Designing a nanobody against a bacterial DUF4325 protein

The target is a bacterial protein containing a DUF4325 domain. Its binding site is mostly loops, with a hydrophobic patch beside acidic side chains. All structures and outcomes here come from a structural model, so they are plausible predictions that no measurement has verified.

Target sequence: MTTINDAMNEIKIGDVLHSSFAVSTEQGEMIFKLISNYFTQDNQVAVDFTNVDLIVSTFLNAAIGQLYGEYTTDYIQKHLTIENMSNEDLQVLKLVTDRAKEYFKDKRGFDNVFKKNFPNAEE

Starting nanobody: QVQLVESGGGLAQAGGSLRLSCAASGRTSGFKVFAWFRQPPGKEREFVAAGRVSSSDTYYADSVKGRFTISRDNAKNTVYLQMNSLKPEDTAVYYCAAIRGGSRNSGSRLTYWGQGTQVTVSS

The predicted pose of the binder on its target:
């Protein structure tokens, strides 16, 4: 198996999807798995949106939003780079990631209330 | 400027058909993608179908594959959504979208939205 362990590994969305449309959960899951593989090796990765003509929140939630269920915001910010996304699409991504952070915080809130004596509440 | 106007919505019976139209006017040169989205009652807007202007490439949400067909008439700047085998779950406000700019990215990529047309499918 050949692995690129240089300073920046790259996922070219259009090449991986064989499409200029990034529009489905299934497509997002493909990208999520690739990003996760780099993260389990503690590698950085760039996700490149060159030649992608349509990006929707369903795709971004599956590809990027899910990461917030397994990794901290600080980890993601240090290991994931987004390239060649328009300002409009970055605004959609921000909405997706903000909602993902809140969703996963709320899921952990139930567990903290149940244990109630643990001093590790997160907000 | 650009204006998108949807038409063809209305009431249908389950199993029936409707054809939506989206007429684009104004500065329509440079559009790369036409798409349909819908917003069911009480839910977020969701992707339905997309087509590339320069080719026959199309993509459909899984929930509509095999039932809905996107098409376009470039001479009329009009996009269509043929909806067959309608289900009550297809009840939504349907929005046309057009995307200018694109895969070279940066700055000028914009999504334009129509005002929407109501589709109601009774059981």
């Amino acid at each position: 198996m050949t692995t690129i362990n240089d300073a920046m590994n790259e996922i070219k969305i259009g090449d991986v999807l064989h499409s200029s449309f990034a529009v489905s959960t299934e497509q997002g899951e493909m990208i999520f798995k690739l990003i996760s593989n780099y993260f389990t090796q503690d590698n950085q990765v760039a996700v490149d949106f060159t030649n992608v003509d349509l990006i929707v929140s369903t795709f971004l939630n599956a590809a990027i939003g899910q990461l917030y269920g397994e990794y901290t915001t600080d980890y993601i910010q240090k290991h994931l780079t987004i390239e060649n996304m328009s300002n409009e699409d970055l605004q959609v991504l921000k909405l997706v990631t903000d909602r993902a952070k809140e969703y996963f915080k709320d899921k952990r809130g139930f567990d903290n209330v149940f244990k109630k004596n643990f001093p590790n509440a997160e907000e | 400027q650009v204006q998108l106007v949807e038409s063809g919505g209305g009431l249908a019976q389950a199993g029936g058909s409707l054809r939506l139209s989206c007429a684009a006017s104004g500065r329509t040169s440079g559009f790369k993608v036409f798409a349909w989205f819908r917003q069911p009652p009480g839910k977020e807007r969701e992707f339905v179908a997309a087509g590339r202007v320069s080719s026959s490439d199309t993509y459909y949400a899984d929930s509509v594959k095999g039932r809905f067909t996107i098409s376009r008439d470039n001479a009329k700047n009009t996009v269509y959504l043929q909806m067959n085998s309608l289900k009550p779950e297809d009840t939504a406000v349907y929005y046309c979208a057009a995307i200018r700019g694109g895969s070279r990215n940066s700055g000028s990529r914009l999504t334009y939205w129509g005002q929407g047309t109501q589709v109601t499918v009774s059981s």

Numbering runs sequentially along each chain and follows no antibody scheme. At the start, binder V33, F37, F47, A50, Y59 and I99 cover the patch formed by target F21, V23, L54 and V56. Binder R52, R109 and T111 meet the target's acidic D53, D89 and E88, respectively.

Trial 1. Problem: What does A50Y/D57N/Y59K, all in CDR2, do to the starting design? Solution: Predicted affinity falls sharply, and the swaps are dropped. Beforehand, binder A50 and Y59 rest against target F21, with Y59 also reaching target V23, while binder D57 has no stable partner. The variant cannot be placed reliably. A bulky ring at 50 or a charge at 59 may disrupt the hydrophobic fit.

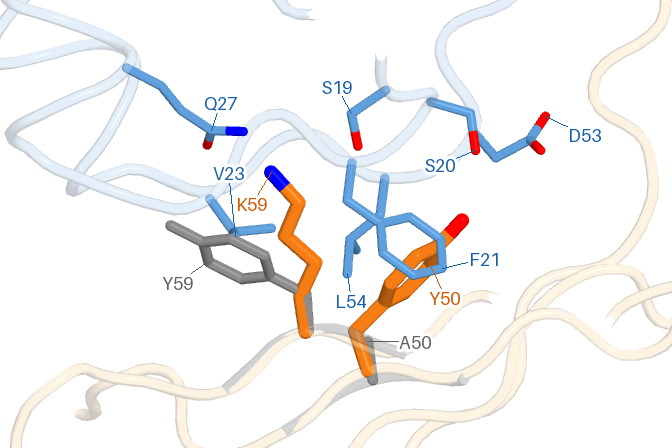
Y59K and A50Y are overlaid on the earlier pose near target F21 and V23, with old side chains gray, new ones orange and target residues blue. The close-ups each come from a single predicted structure, whose polar contacts are dashed; some don't hold up in repeat predictions, and the text doesn't count them.

Trial 2. Problem: How does A50D/G102D, adding acids to CDR2 and CDR3, fare? Solution: The modelled interaction gets much weaker, so the starting design stays. No dependable binding geometry emerges. Binder A50 lies against target F21 and binder G102 grazes target D53, so the likely costs are a buried charge and repulsion between acids.

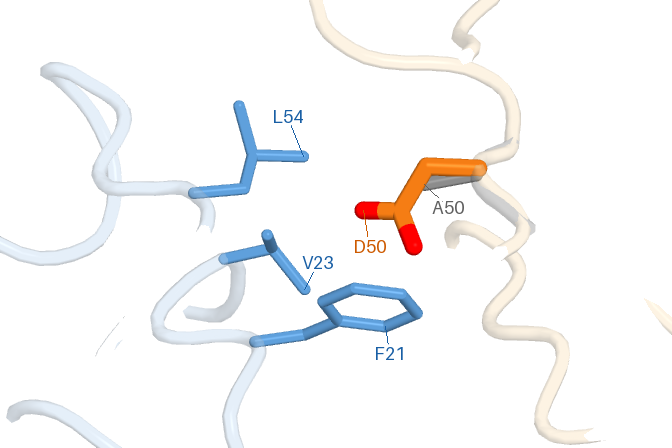
A50D is overlaid on the earlier pose beside target F21, V23 and L54.

Trial 3. Problem: What follows from D57Y/R109K/T111R in CDR2 and CDR3? Solution: Predicted affinity falls steeply, and nothing is kept. Originally, binder R109 hydrogen-bonds to the backbone of target V52 and D53 and pairs with target D89, while binder T111 hydrogen-bonds to target E88. The variant's placement is uncertain, and no single swap can be blamed.

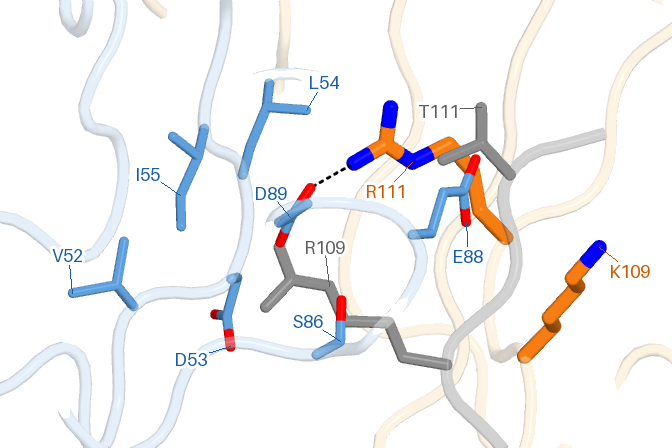
R109K and T111R appear with target V52, D53, E88 and D89.

Trial 4. Problem: What happens with K32R/V33S in CDR1? Solution: Predicted affinity rises greatly, making this the best design so far. Where binder K32 only brushes target D53, R32 forms a salt bridge. Binder S33 retains valine's packing against target F21 and D53 and adds a hydrogen bond to D53. Better pairing of that carboxylate probably explains the gain, though the swaps are not separated. Nearby packing also shifts, and the salt bridge from binder E44 to target R99 disappears.

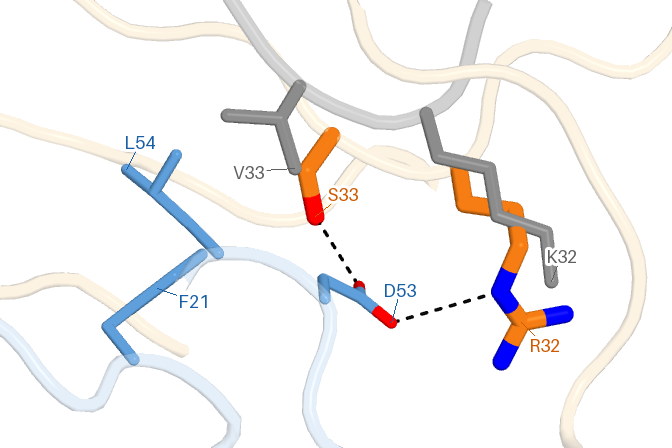
V33S and K32R appear with target F21, D53 and L54.

Trial 5. Problem: Building on that design, what does R52F/I99L in CDR2 and CDR3 do? Solution: The modelled interaction gets far weaker, and the pair is discarded. Binder R52 offers a hydrogen bond to target S20 and a salt bridge to target D53, which binder I99 merely skims. The variant has no trustworthy pose, but phenylalanine's inability to make either polar bond is a plausible cause.

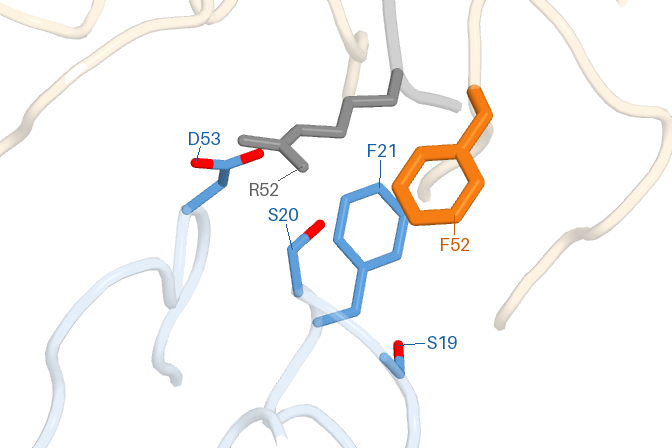
R52F is shown among target S19, S20, F21 and D53.

Trial 6. Problem: How does the design respond to T58W/N105E in CDR2 and CDR3? Solution: Predicted affinity falls, so neither swap stays. Binder T58 and N105 lightly touch target F21 and N84, respectively, and their replacements find no lasting partner. Binder S106 gains a hydrogen bond to the backbone of target N84. These small changes do not explain the decline.

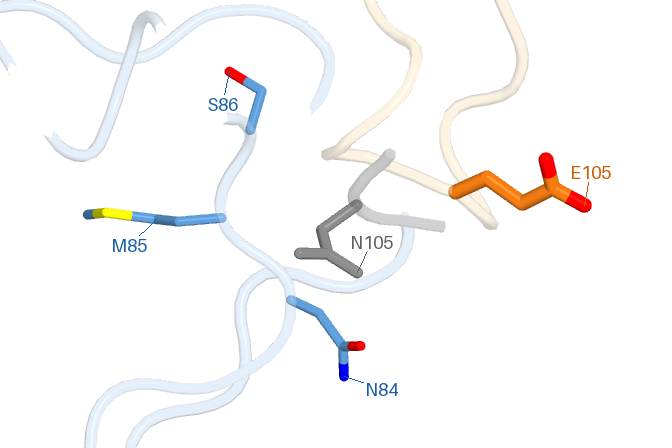
N105E is shown near target N84, M85 and S86.

Trial 7. Problem: What comes of D57F/N105L/R109H in the same two loops? Solution: Predicted affinity falls a long way, and the set is rejected. Binder F57 gains packing against target S19 and F21, while L105 loses a faint contact. Binder H109 keeps the hydrogen bond to the backbone of target D53 and meets target S86, but lacks arginine's salt bridge to target D89. The contacts leave unclear which swap does the damage.

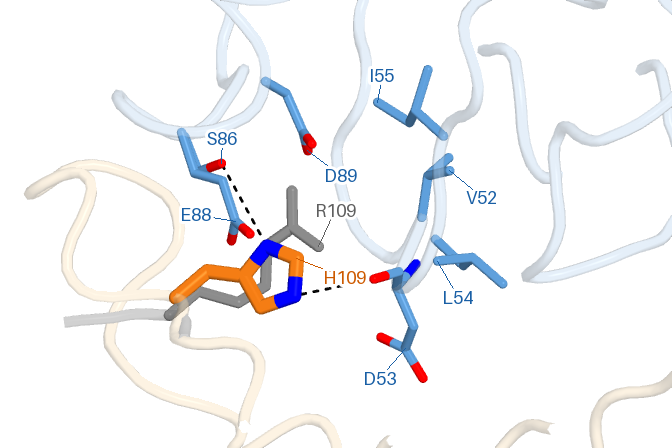
R109H is drawn with target D53, S86 and D89.

Trial 8. Problem: What is the effect of R32K/T111N in CDR1 and CDR3? Solution: The modelled interaction gets weaker, so R32 and T111 remain. Binder K32 lies against target D53 without arginine's salt bridge, and binder N111 only grazes target E88, to which threonine hydrogen-bonds. A looser hold on either acid could account for the result.

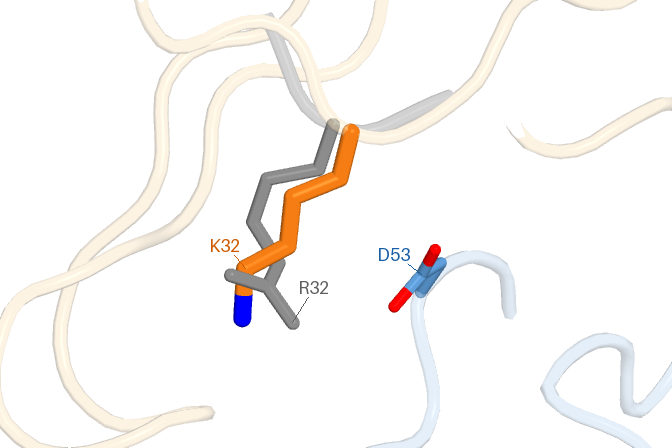
R32K is drawn beside target D53.

Trial 9. Problem: Does N105T/L110Y in CDR3 change the prediction? Solution: Predicted affinity falls, and the pair is set aside. Binder T105 rests against target N84 and S86, more contact than asparagine makes, while binder Y110 loses leucine's light touch on target E88. The added packing brings no net benefit, and the contacts give no clear reason.

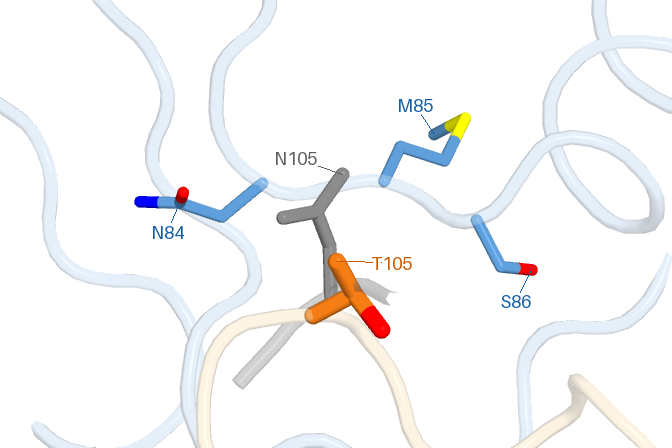
N105T appears alongside target N84, M85 and S86.

Trial 10. Problem: What if S33G/I99A shortens side chains in CDR1 and CDR3? Solution: The modelled interaction becomes much weaker, and both swaps are dropped. The variant cannot be positioned with confidence. Glycine lacks the hydroxyl that binder S33 can offer target D53 and may loosen the loop. Binder I99 hardly reaches the target, but its bulk could support the nanobody's own loops.

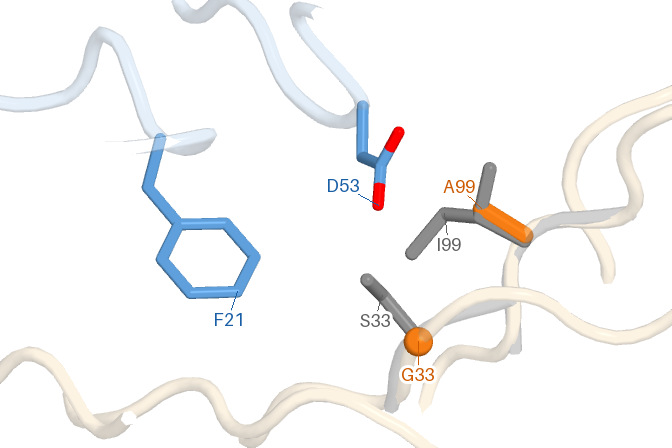
S33G and I99A are superimposed on the earlier pose near target F21 and D53.

Trial 11. Problem: How does D57E/G107Y in CDR2 and CDR3 turn out? Solution: The modelled interaction gets stronger, and both swaps join the best design so far. Binder D57 only skims target S19, S20 and F21, whereas E57 hydrogen-bonds to both serines and lies against S20 and F21. One extra methylene probably brings the carboxylate within reach. Binder Y107 merely brushes target M85, S86 and N87, though it may contribute too.

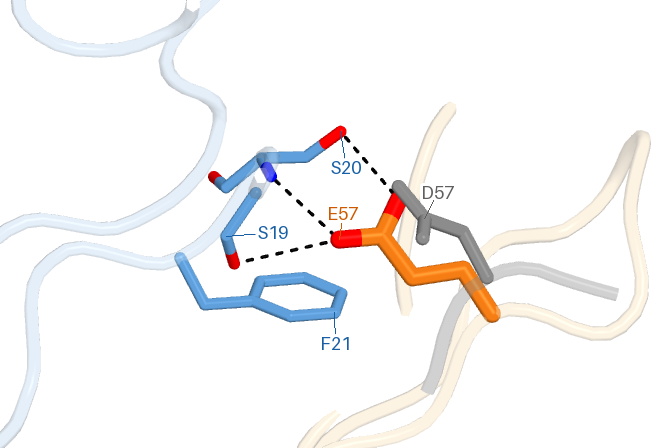
D57E appears with target S19, S20 and F21.

Trial 12. Problem: What does R104K/R109S in CDR3 do to this updated design? Solution: Predicted affinity is about level, and the swaps are not adopted. Binder K104 loses a marginal contact with target N84. Binder S109 gives up arginine's hydrogen bond to the backbone of target V52, its packing against D53 and its salt bridge to D89. This suggests that the arginine contributes less than its contacts imply.

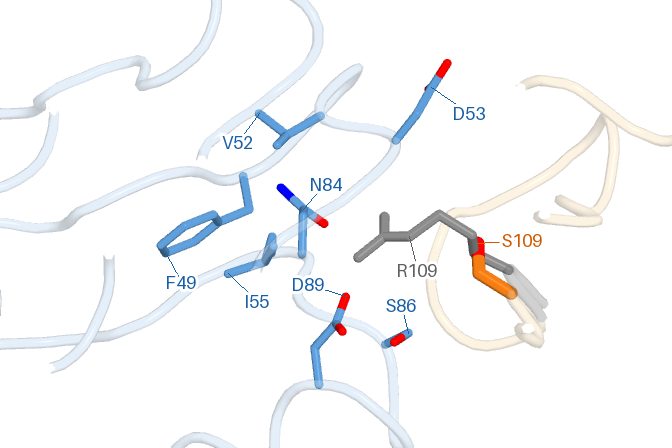
R109S is shown with target V52, D53, S86 and D89.

Trial 13. Problem: Where does S33Y/Y59L/R109N, one swap in each CDR, lead? Solution: Predicted affinity falls heavily, leaving the best design so far unchanged. No reliable pose is found. Tyrosine may be too large where binder S33 fits against target F21 and D53, and leucine may cover target F21, V23 and Q27 less well than binder Y59. The part played by R109N cannot be separated here.

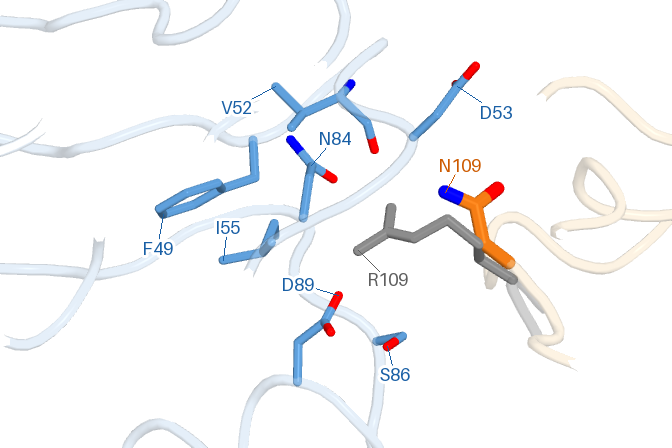
R109N is superimposed on the earlier pose near target V52, D53 and D89.

Trial 14. Problem: What results from Y59Q/T111G in CDR2 and CDR3? Solution: The modelled interaction gets weaker, and neither swap is retained. Binder Q59 still meets target F21 and V23 but loses Q27, while binder G111 loses threonine's hydrogen bonds to target E88. Less ring coverage, a released loop anchor, or both may be responsible.

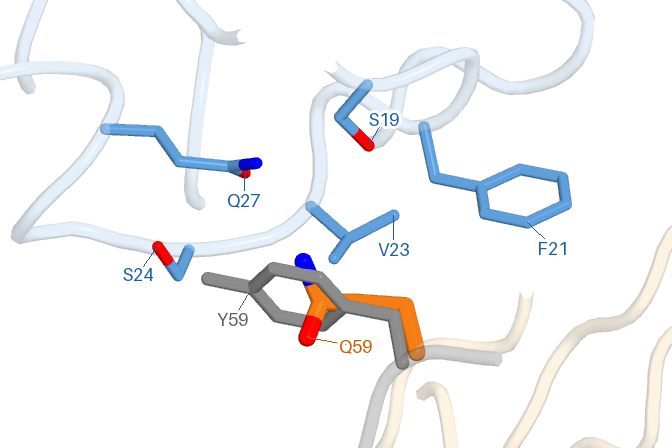
Y59Q is drawn with target F21, V23 and Q27.

Trial 15. Problem: How does R52K/R109N/L110K in CDR2 and CDR3 compare? Solution: Predicted affinity rises, and all three swaps are carried forward. Binder K52 trades arginine's contacts with target S20 and F21 for a salt bridge to D53. Binder K110 pairs with target E88, which leucine scarcely reaches. Binder N109 keeps the hydrogen bond to the backbone of target V52 without the D89 bridge, and binder S106 gains bonds to the backbone of target F49 and N51. Charge matching and backbone pairing plausibly help together.

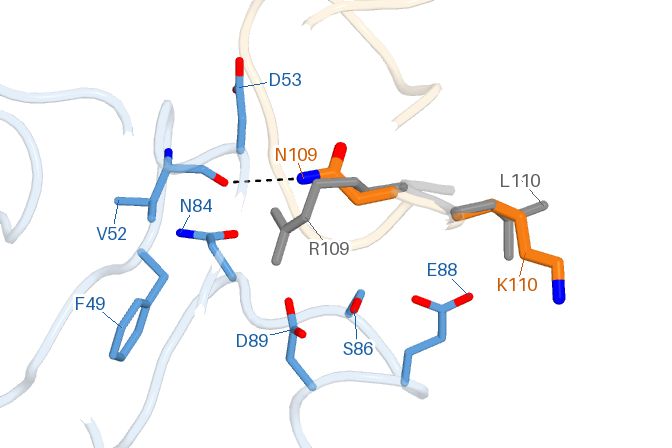
R109N and L110K appear with target V52, D53, E88 and D89.

Trial 16. Problem: What does R32K/Y59F in CDR1 and CDR2 bring? Solution: Predicted affinity holds roughly steady, and the best design so far stands. This time binder K32 preserves the salt bridge to target D53. Binder F59 keeps the packing against target F21, V23 and Q27 but loses a hydrogen bond to S24, suggesting that the ring matters more than the hydroxyl. The bridge from binder K110 to target E88 also lapses.

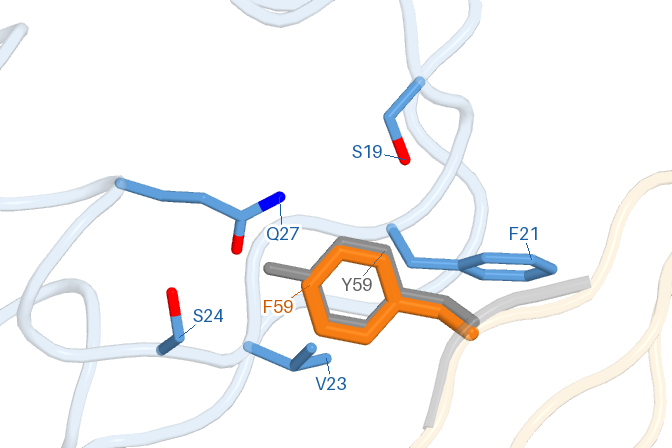
Y59F is shown beside target F21, V23, S24 and Q27.

Trial 17. Problem: What happens with S33G/S103F/S106E in CDR1 and CDR3? Solution: The modelled interaction gets far weaker, and the swaps are discarded. The variant's pose is unresolved. Glycine removes the side chain of binder S33 from target D53, and glutamate may not fit where binder S106 hydrogen-bonds to the backbone of target F49, N51 and V52. Binder S103 has no stable contact to lose.

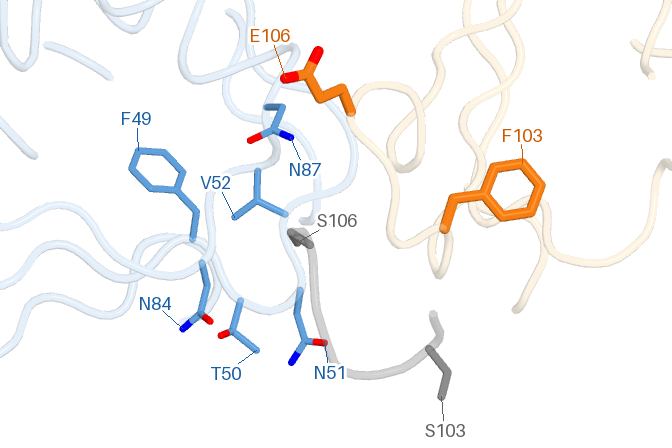
S106E and S103F are overlaid on the earlier pose near target F49, N51, V52 and N84.

The overall best design comes from trial 15 and carries K32R/V33S/R52K/D57E/G107Y/R109N/L110K. Its predicted affinity is far above that of the start, and its interface is modelled with confidence.

Final nanobody: QVQLVESGGGLAQAGGSLRLSCAASGRTSGFRSFAWFRQPPGKEREFVAAGKVSSSETYYADSVKGRFTISRDNAKNTVYLQMNSLKPEDTAVYYCAAIRGGSRNSYSNKTYWGQGTQVTVSS

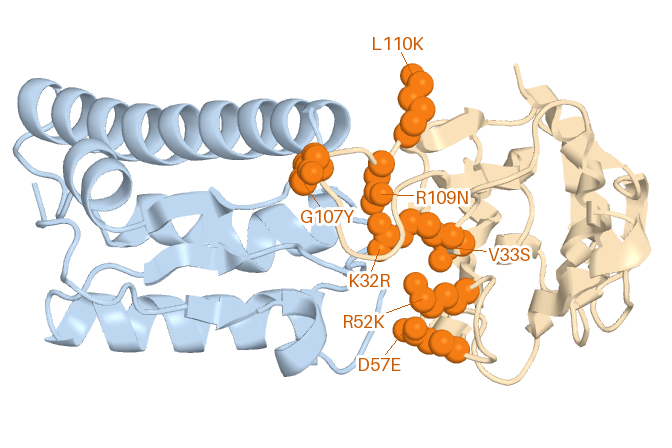
The whole final complex shows the target in pale blue and the binder in pale orange, with side chains that differ from the start as orange spheres.

The predictions favor a binder that surrounds target D53 with positive side chains at 32 and 52 and a small hydrogen-bonding serine at 33. For the target's hydrophobic patch, they favor alanine at binder position 50 and an aromatic ring at 59, supported by binder F37, F47 and I99. Glutamate at 57 reaches target S19 and S20. In CDR3, binder S106 and N109 pair with the target backbone, Y107 rests against target N84, and K110 and T111 engage target E88. A salt bridge to target D89 appears dispensable.

The predictions disfavor designs with bulk or charge at binder position 50, glycine or tyrosine at 33, phenylalanine at 52, a nonaromatic residue at 59, glutamate at 106, or a replacement for T111. Because these swaps all come in combinations, each preference remains an inference.